# Editing a minibinder against small nuclear ribonucleoprotein G

Target, small nuclear ribonucleoprotein G from Amniota: MCLTGFMDKKLSLKLNGGRHVQGILQGFDPFMNLVIDECVEMATSGQQNNTGMVVIRGNSIITLEALE

Starting design, a 94-residue minibinder: SKLMKIIKILRQLAIGFRKEIGDPEKLEKEALKAIEDAKDDLSVEDYEDAILVVKFQLQYAEKKAKSPKQKAYIDAYKRLRKILEDYLEEAKNQ

Modelled complex:
């Protein structure tokens, strides 16, 4: 899978433990480790928590989609 | 967390690179201080995460750099990457 076409695009990620984040793809590697900027985590309360720049490890990703 | 503080400063370096503002050496010193303050609290995985951030920021910066200020940011990233890699190896040997 090639993420080059998703560089600088806003992504939506579902992660292990029911976590859901959105942010802009800034980098990736062949192991699906990602650096996401402007990351917002969607809390179950409906509150959005800005986390800034984060690393997402490939083994924590359940789904990934580009938001257009 | 102490890793999140380090990553926040690394993000400030990226903003400074892209907008050609700020002082690369000052931000490098701030990042180094945060790394040193966190040294006993960072795991191998934490160092790997910080290195991934710097590595991806360097890949972008080396492709895009045009000005002397941008090149100074690249130099700061390279020095920080080396320091983080050295500390990662120390952590692996614990």
């Amino acid at each position: 899978m090639c993420l080059t076409g998703f560089m600088d695009k806003k992504l939506s990620l579902k992660l292990n433990g029911g976590r859901h984040v959105q942010g802009i793809l800034q980098g990736f590697d062949p192991f699906m480790n990602l650096v996401i900027d402007e990351c917002v985590e969607m809390a179950t309360s409906g509150q959005q928590n800005n986390t800034g720049m984060v690393v997402i490890r490939g083994n924590s990703i359940i789904t990934l989609e580009a938001l257009e | 967390s102490k890793l999140m503080k380090i990553i926040k400063i690394l993000r400030q370096l990226a903003i400074g690179f892209r907008k050609e503002i700020g002082d690369p050496e000052k931000l490098e010193k701030e990042a180094l201080k945060a790394i040193e303050d966190a040294k006993d609290d960072l795991s191998v995985e934490d160092y790997e995460d910080a290195i991934l951030v710097v590595k991806f920021q360097l890949q972008y910066a080396e492709k895009k750099a045009k000005s002397p200020k941008q090149k100074a940011y690249i130099d700061a990233y390279k020095r920080l990457r080396k320091i983080l890699e050295d500390y990662l190896e120390e952590a692996k040997n614990q």

The binder's first and third helices face a site made of strands and loops. There the target offers hydrophobic side chains, including Val35, Met53 and Val55, among polar and charged ones such as Gln26, Asp37 and Arg57.

Every structure and outcome here comes from computational prediction, with nothing measured in a laboratory. Each mutant is made from the current lead, the best design so far, and compared with it. Edits always refer to binder residues.

## Mutant 1: Phe56Tyr and Gln57Lys

Problem: What follows from adding a hydroxyl and a positive charge side by side in helix 3?

Solution: The pair is predicted to weaken binding greatly and is dropped. Phe56 lies against target Gly27, Phe28, Asp29 and Val35, while Gln57 only grazes target Met53. The mutant has no reliable placement, and neither edit can be blamed individually.

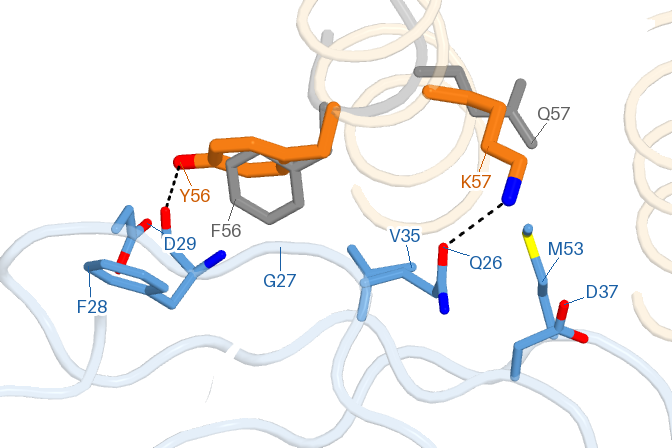
Phe56Tyr and Gln57Lys near target Gly27, Phe28, Val35 and Met53, with old side chains gray, new ones orange and target residues blue. Each close-up shows one of several predicted models, with close polar atoms joined by dashes; some don't hold up in repeat predictions, and the text doesn't count them.

## Mutant 2: Glu48Leu

Problem: How does a hydrophobic side chain fare in place of this helix 3 acid?

Solution: Leucine is predicted to weaken binding, so Glu48 stays. The glutamate forms a salt bridge with target Arg57, which leucine cannot do. Losing that charge pair may be why the complex no longer has a dependable pose.

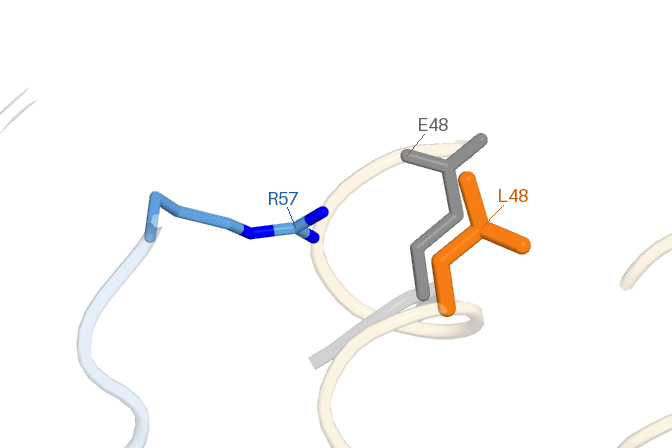
Glu48Leu beside target Arg57.

## Mutant 3: Tyr77Phe

Problem: Does removing a hydroxyl from helix 4 matter?

Solution: The edit is predicted to strengthen binding, and this mutant becomes the current lead. Neither ring makes lasting contact with the target, so the contacts do not explain the gain. An effect on the binder's own packing is possible.

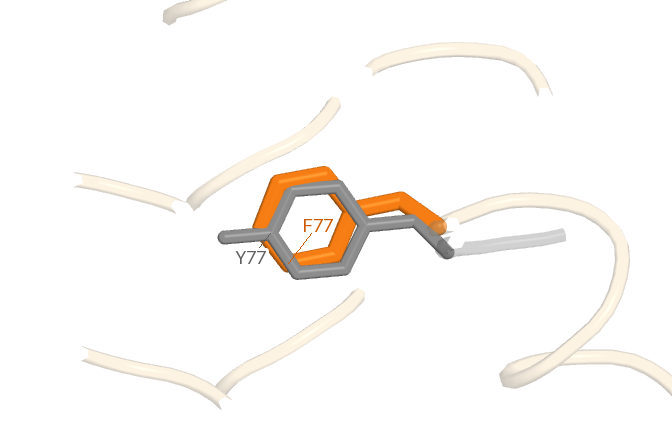
Tyr77Phe, with no target residue near enough to draw.

## Mutant 4: Arg11Gln

Problem: Can neutral glutamine stand in for arginine in helix 1?

Solution: A large weakening of binding is predicted, and Arg11 is kept. Arginine rests against target Asp37 and Met53 and forms a salt bridge with the aspartate. Glutamine is shorter and uncharged, so it probably gives up both reach and attraction; its complex cannot be placed with confidence.

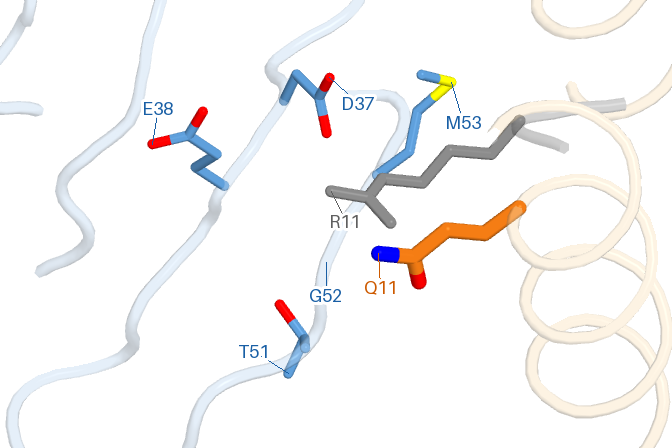
Arg11Gln near target Asp37, Glu38 and Met53.

## Mutant 5: Glu48Tyr

Problem: What does a polar aromatic side chain do at position 48?

Solution: Tyrosine is predicted to weaken binding and is not adopted. The salt bridge to target Arg57 gives way to glancing contact with target Asp29 and Asn33, apparently a poor exchange for a charge pair.

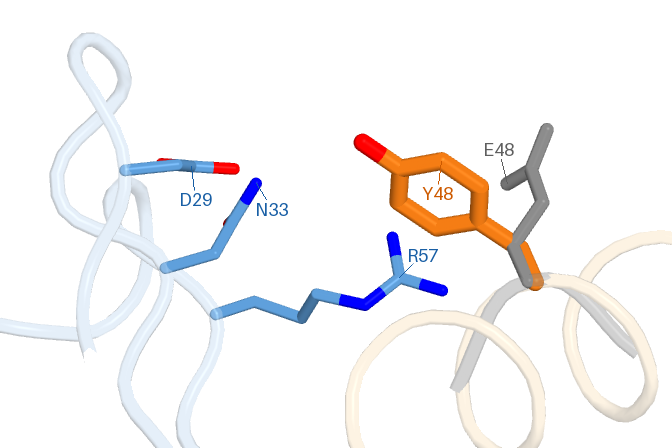
Glu48Tyr with target Asp29, Asn33 and Arg57.

## Mutant 6: Val53Trp

Problem: What happens when a small helix 3 side chain becomes a large aromatic one?

Solution: Binding is predicted to weaken sharply, so valine remains. In the current lead, Val53 lightly touches target Val35, Met53 and Val55. With tryptophan, no convincing pose emerges. Light contact need not mean spare room, and the indole probably crowds this hydrophobic patch.

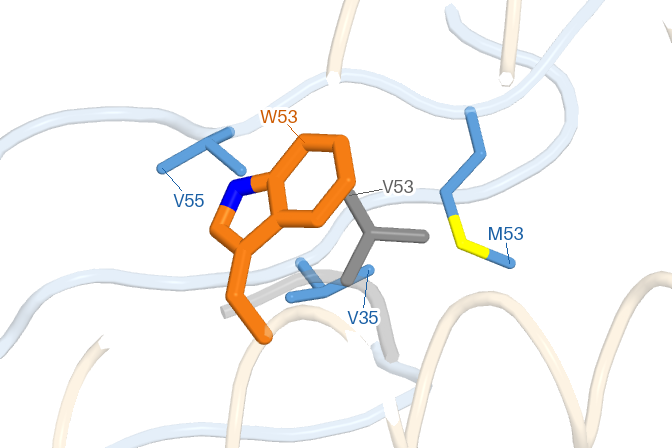
Val53Trp facing target Val35, Met53 and Val55.

## Mutant 7: Arg11Lys and Asp49Leu

Problem: What comes of exchanging one base for another in helix 1 while replacing a helix 3 acid with leucine?

Solution: Together the edits are predicted to weaken binding severely, and both are discarded. Arg11 pairs with target Asp37, while Asp49 pairs with target Arg57 and leans on target Val55. Lysine keeps its charge with less reach, and leucine has no charge. The pose becomes uncertain, and either edit could be responsible.

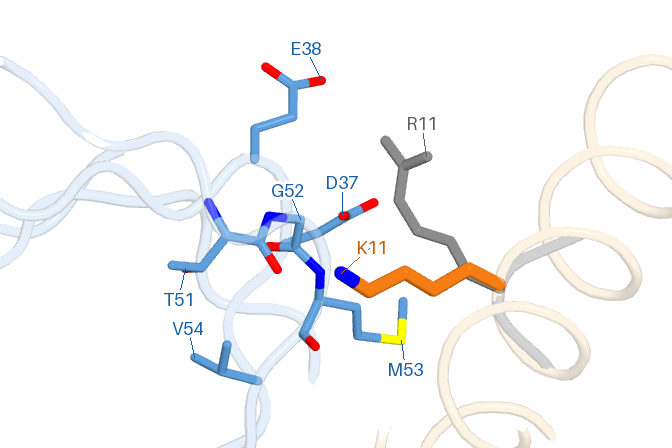
Arg11Lys, laid onto the earlier design's pose, near target Asp37 and Met53.

## Mutant 8: Phe56Leu

Problem: How does an aliphatic side chain compare with the ring at position 56?

Solution: Here leucine is predicted to weaken binding, and Phe56 stays. Leucine still meets target Gly27, Phe28 and Val35, but loses the ring's contacts with target Asp29 and Leu34. The reduced coverage may matter in this design, with nothing gained elsewhere to offset it.

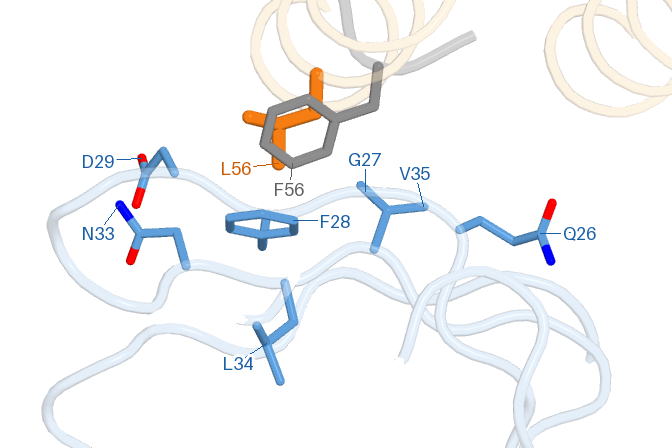
Phe56Leu with target Gly27, Phe28, Asp29, Leu34 and Val35.

## Mutant 9: Arg18Tyr and Leu52Pro

Problem: What is the effect of tyrosine in helix 1 combined with proline in helix 3?

Solution: This combination is predicted to weaken binding greatly and is set aside. In the current lead, Arg18 hydrogen-bonds to target Gln26 and forms a salt bridge with target Asp37, while Leu52 rests on target Asn33. Tyrosine removes a charge and proline tends to disrupt helices, so either might explain why no trustworthy pose remains.

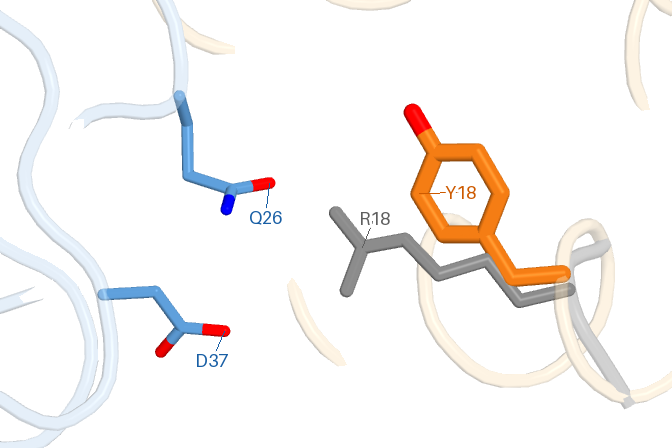
Arg18Tyr, laid onto the earlier design's pose, beside target Gln26 and Asp37.

## Mutant 10: Phe56Tyr

Problem: What does the extra hydroxyl at position 56 do on its own?

Solution: It is predicted to weaken binding, leaving the current lead in place. Phenylalanine covers target Gly27, Phe28, Asp29, Leu34 and Val35, whereas the tyrosine mutant has no well-defined placement. The hydroxyl may crowd the strand or be buried without a hydrogen-bonding partner.

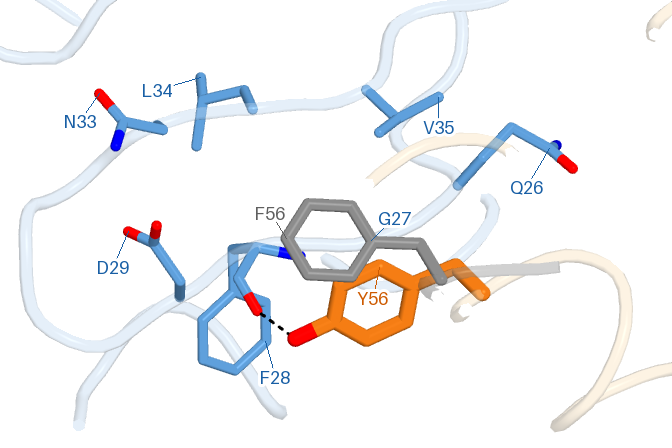
Phe56Tyr near target Gly27, Phe28, Asp29, Leu34 and Val35.

## Mutant 11: Glu48Arg

Problem: What does reversing the charge at position 48 do?

Solution: Weaker binding is predicted, so glutamate is retained. Arg48 only brushes the like-charged target Arg57. Binder Glu45 picks up a salt bridge to that arginine, apparently without making up the loss. Leucine, tyrosine and arginine all fall short at position 48, suggesting that its negative charge matters.

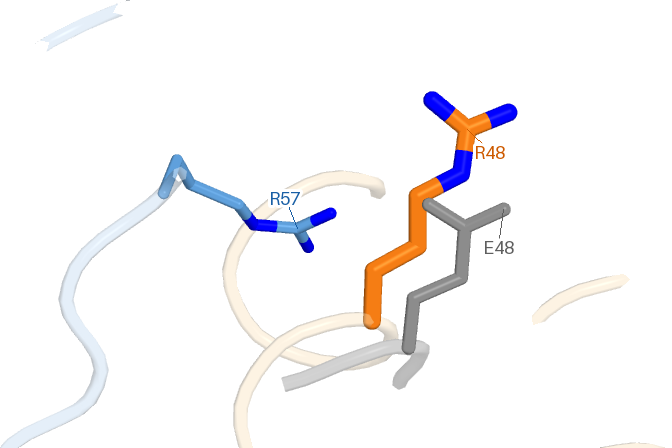
Glu48Arg beside target Arg57.

## Mutant 12: Leu52Val

Problem: How does a shorter hydrophobic side chain fare at this helix 3 position?

Solution: Valine is predicted to weaken binding by a wide margin, and Leu52 stays. Leucine sits against target Asn33, while the valine mutant lacks a credible pose. Valine may fail to reach the target, and its branching next to the backbone also suits a helix less well.

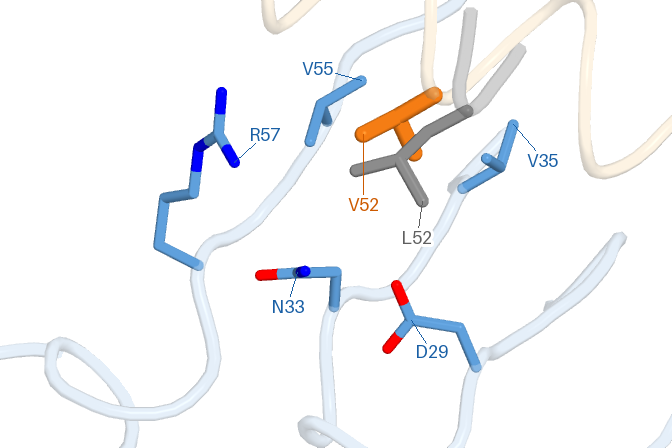
Leu52Val near target Asn33, Val35 and Val55.

## Mutant 13: Tyr60Lys and Lys69Arg

Problem: What results from lysine in helix 3 together with arginine in helix 4?

Solution: The pair is predicted to strengthen binding, and both edits enter the current lead. Tyr60 merely grazes target Asp8. Lys60 forms a salt bridge with it, lies against target Met7 and hydrogen-bonds to target Gln26. Position 69 has no persistent target contact before or after. Lys60 is therefore the likelier contributor, although the edits are not tested separately.

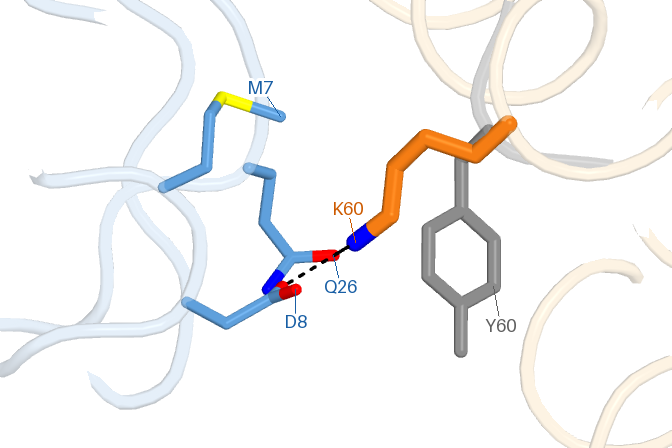
Tyr60Lys with target Met7, Asp8 and Gln26.

## Mutant 14: Phe56Leu

Problem: How does leucine at position 56 fare with Lys60 and Arg69 present?

Solution: Predicted binding is essentially unchanged, so the current lead stands. Leucine keeps target Gly27, Phe28 and Val35 but loses target Asp29, and binder Glu45 loses its backbone hydrogen bond with target Arg57. Meanwhile, Leu52 gains contact with target Val35, and Lys60 hydrogen-bonds to the backbone of target Gln26. These gains may offset the losses, showing how an edit can depend on its neighbors.

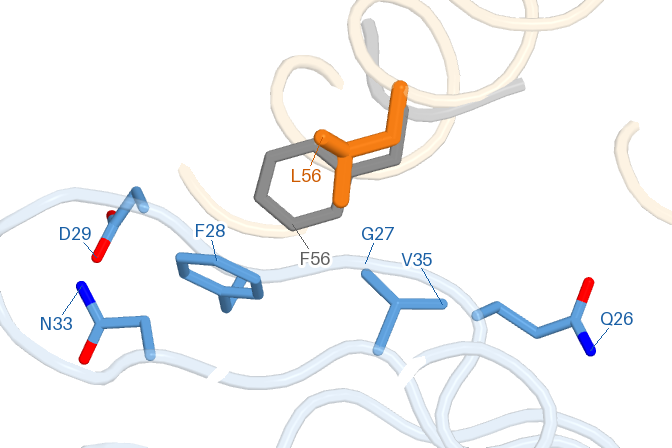
Phe56Leu with target Gln26, Gly27, Phe28, Asp29 and Val35.

## Mutant 15: Asp49Phe

Problem: Can an aromatic ring replace the acid at position 49?

Solution: The edit is predicted to weaken binding drastically and is rejected. Asp49 touches target Val55 and forms a salt bridge with target Arg57; with phenylalanine, the placement is unresolved. Although a ring could suit valine, the lost charge, perhaps along with the added bulk, seems to count for more.

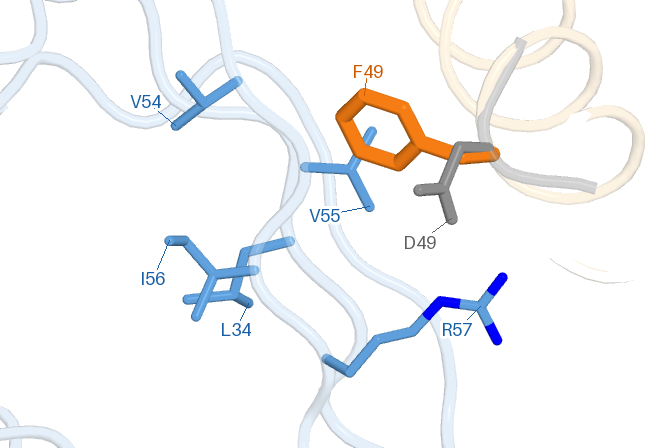
Asp49Phe, laid onto the earlier design's pose, near target Val55 and Arg57.

## Mutant 16: Phe56Val

Problem: What does a small, branched side chain do at position 56?

Solution: Valine is predicted to strengthen binding greatly, making this mutant the current lead. It keeps target Gly27 and Val35, gives up target Phe28 and Asp29, and adds target Gln26. Leu52 now reaches target Val35, and Lys60 rests against target Gln26 in place of hydrogen-bonding to it. Glu45 loses its backbone hydrogen bond with target Arg57.

A compact side chain may let the helix settle better against the strands. Yet leucine produces some of the same shifts without a gain, so size alone is an incomplete explanation, and valine's particular shape may matter.

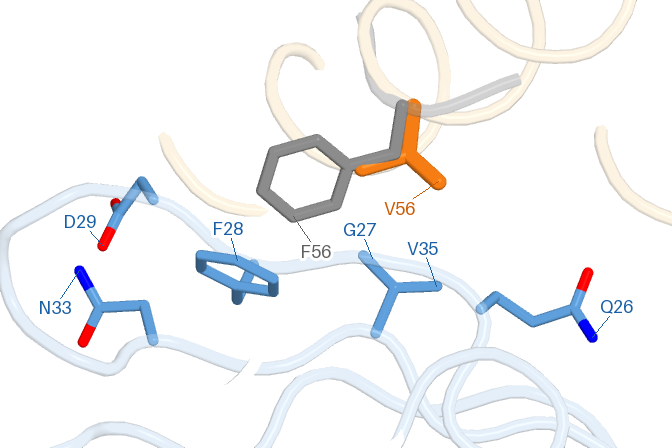
Phe56Val with target Gln26, Gly27, Phe28, Asp29 and Val35.

## Mutant 17: Glu45Gln

Problem: What happens when this helix 3 acid becomes an amide?

Solution: Binding is predicted to stay about the same, and Glu45 is kept. Glutamate only skims target Arg57, while glutamine sits against it more fully. With Glu48 and Asp49 already pairing with that arginine, the charge at position 45 appears dispensable.

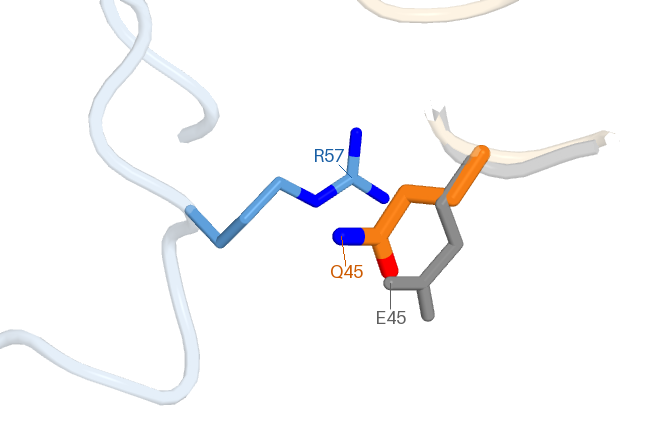
Glu45Gln beside target Arg57.

## Mutant 18: Val56Phe and Lys60Tyr

Problem: What follows from restoring both original aromatic residues while keeping Arg69 and Phe77?

Solution: The double edit is predicted to weaken binding greatly and is not carried forward. Phe56 regains target Phe28 and Asp29, and Arg18 gains a hydrogen bond to target Gln26. However, Tyr60 makes no stable target contact, the salt bridge to target Asp8 disappears, and Leu52 loses target Val35. The result supports Val56 and Lys60 as a pair without apportioning the effect.

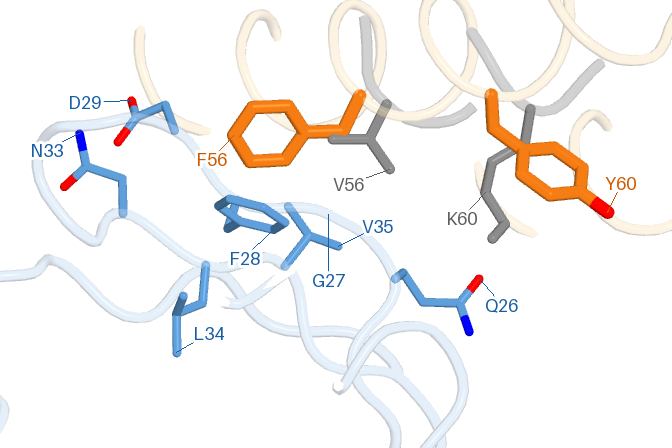
Val56Phe and Lys60Tyr near target Gln26, Gly27, Phe28, Asp29 and Val35.

## The resulting design

The best design overall is mutant 16, which carries Phe56Val, Tyr60Lys, Lys69Arg and Tyr77Phe. It is predicted to bind far more strongly than the starting design, with a confidently modelled interface.

Its sequence: SKLMKIIKILRQLAIGFRKEIGDPEKLEKEALKAIEDAKDDLSVEDYEDAILVVKVQLQKAEKKAKSPRQKAYIDAFKRLRKILEDYLEEAKNQ

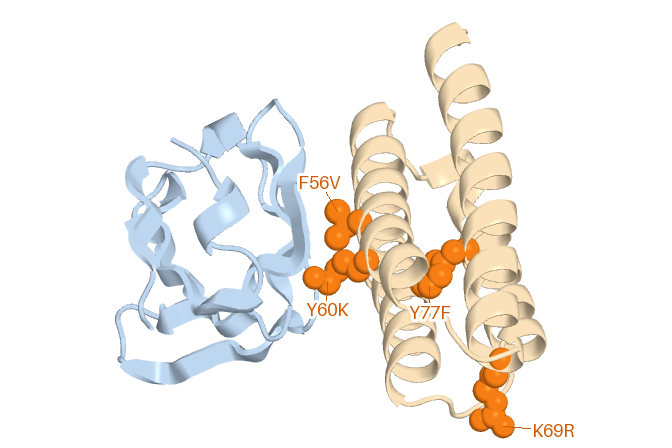
The whole final complex, with the target pale blue, the binder pale orange and side chains that differ from the start as orange spheres.

## What this target wants from a binder

The predictions favor complementary charges around a closely fitted hydrophobic center. Binder Arg11 pairs with target Asp37, the acids Glu48 and Asp49 with target Arg57, and Lys60 with target Asp8, though Lys60's contribution is never isolated. Position 45 accepts either acid or amide.

In the center, the models prefer leucine at binder position 52, reaching target Asn33 and Val35, and valine at 53, against target Val35. With Lys60 present, they favor valine at 56, over target Gln26, Gly27 and Val35. Binder Ile7, never varied, joins Arg11 against target Met53. Phe77 is also favored, for reasons the contacts do not reveal.

The predictions argue against removing the charges at 11, 48 or 49, shortening Leu52, or placing tryptophan at 53 or tyrosine at 56. They reward a side chain's fit alongside its neighbors more than the amount of target it covers.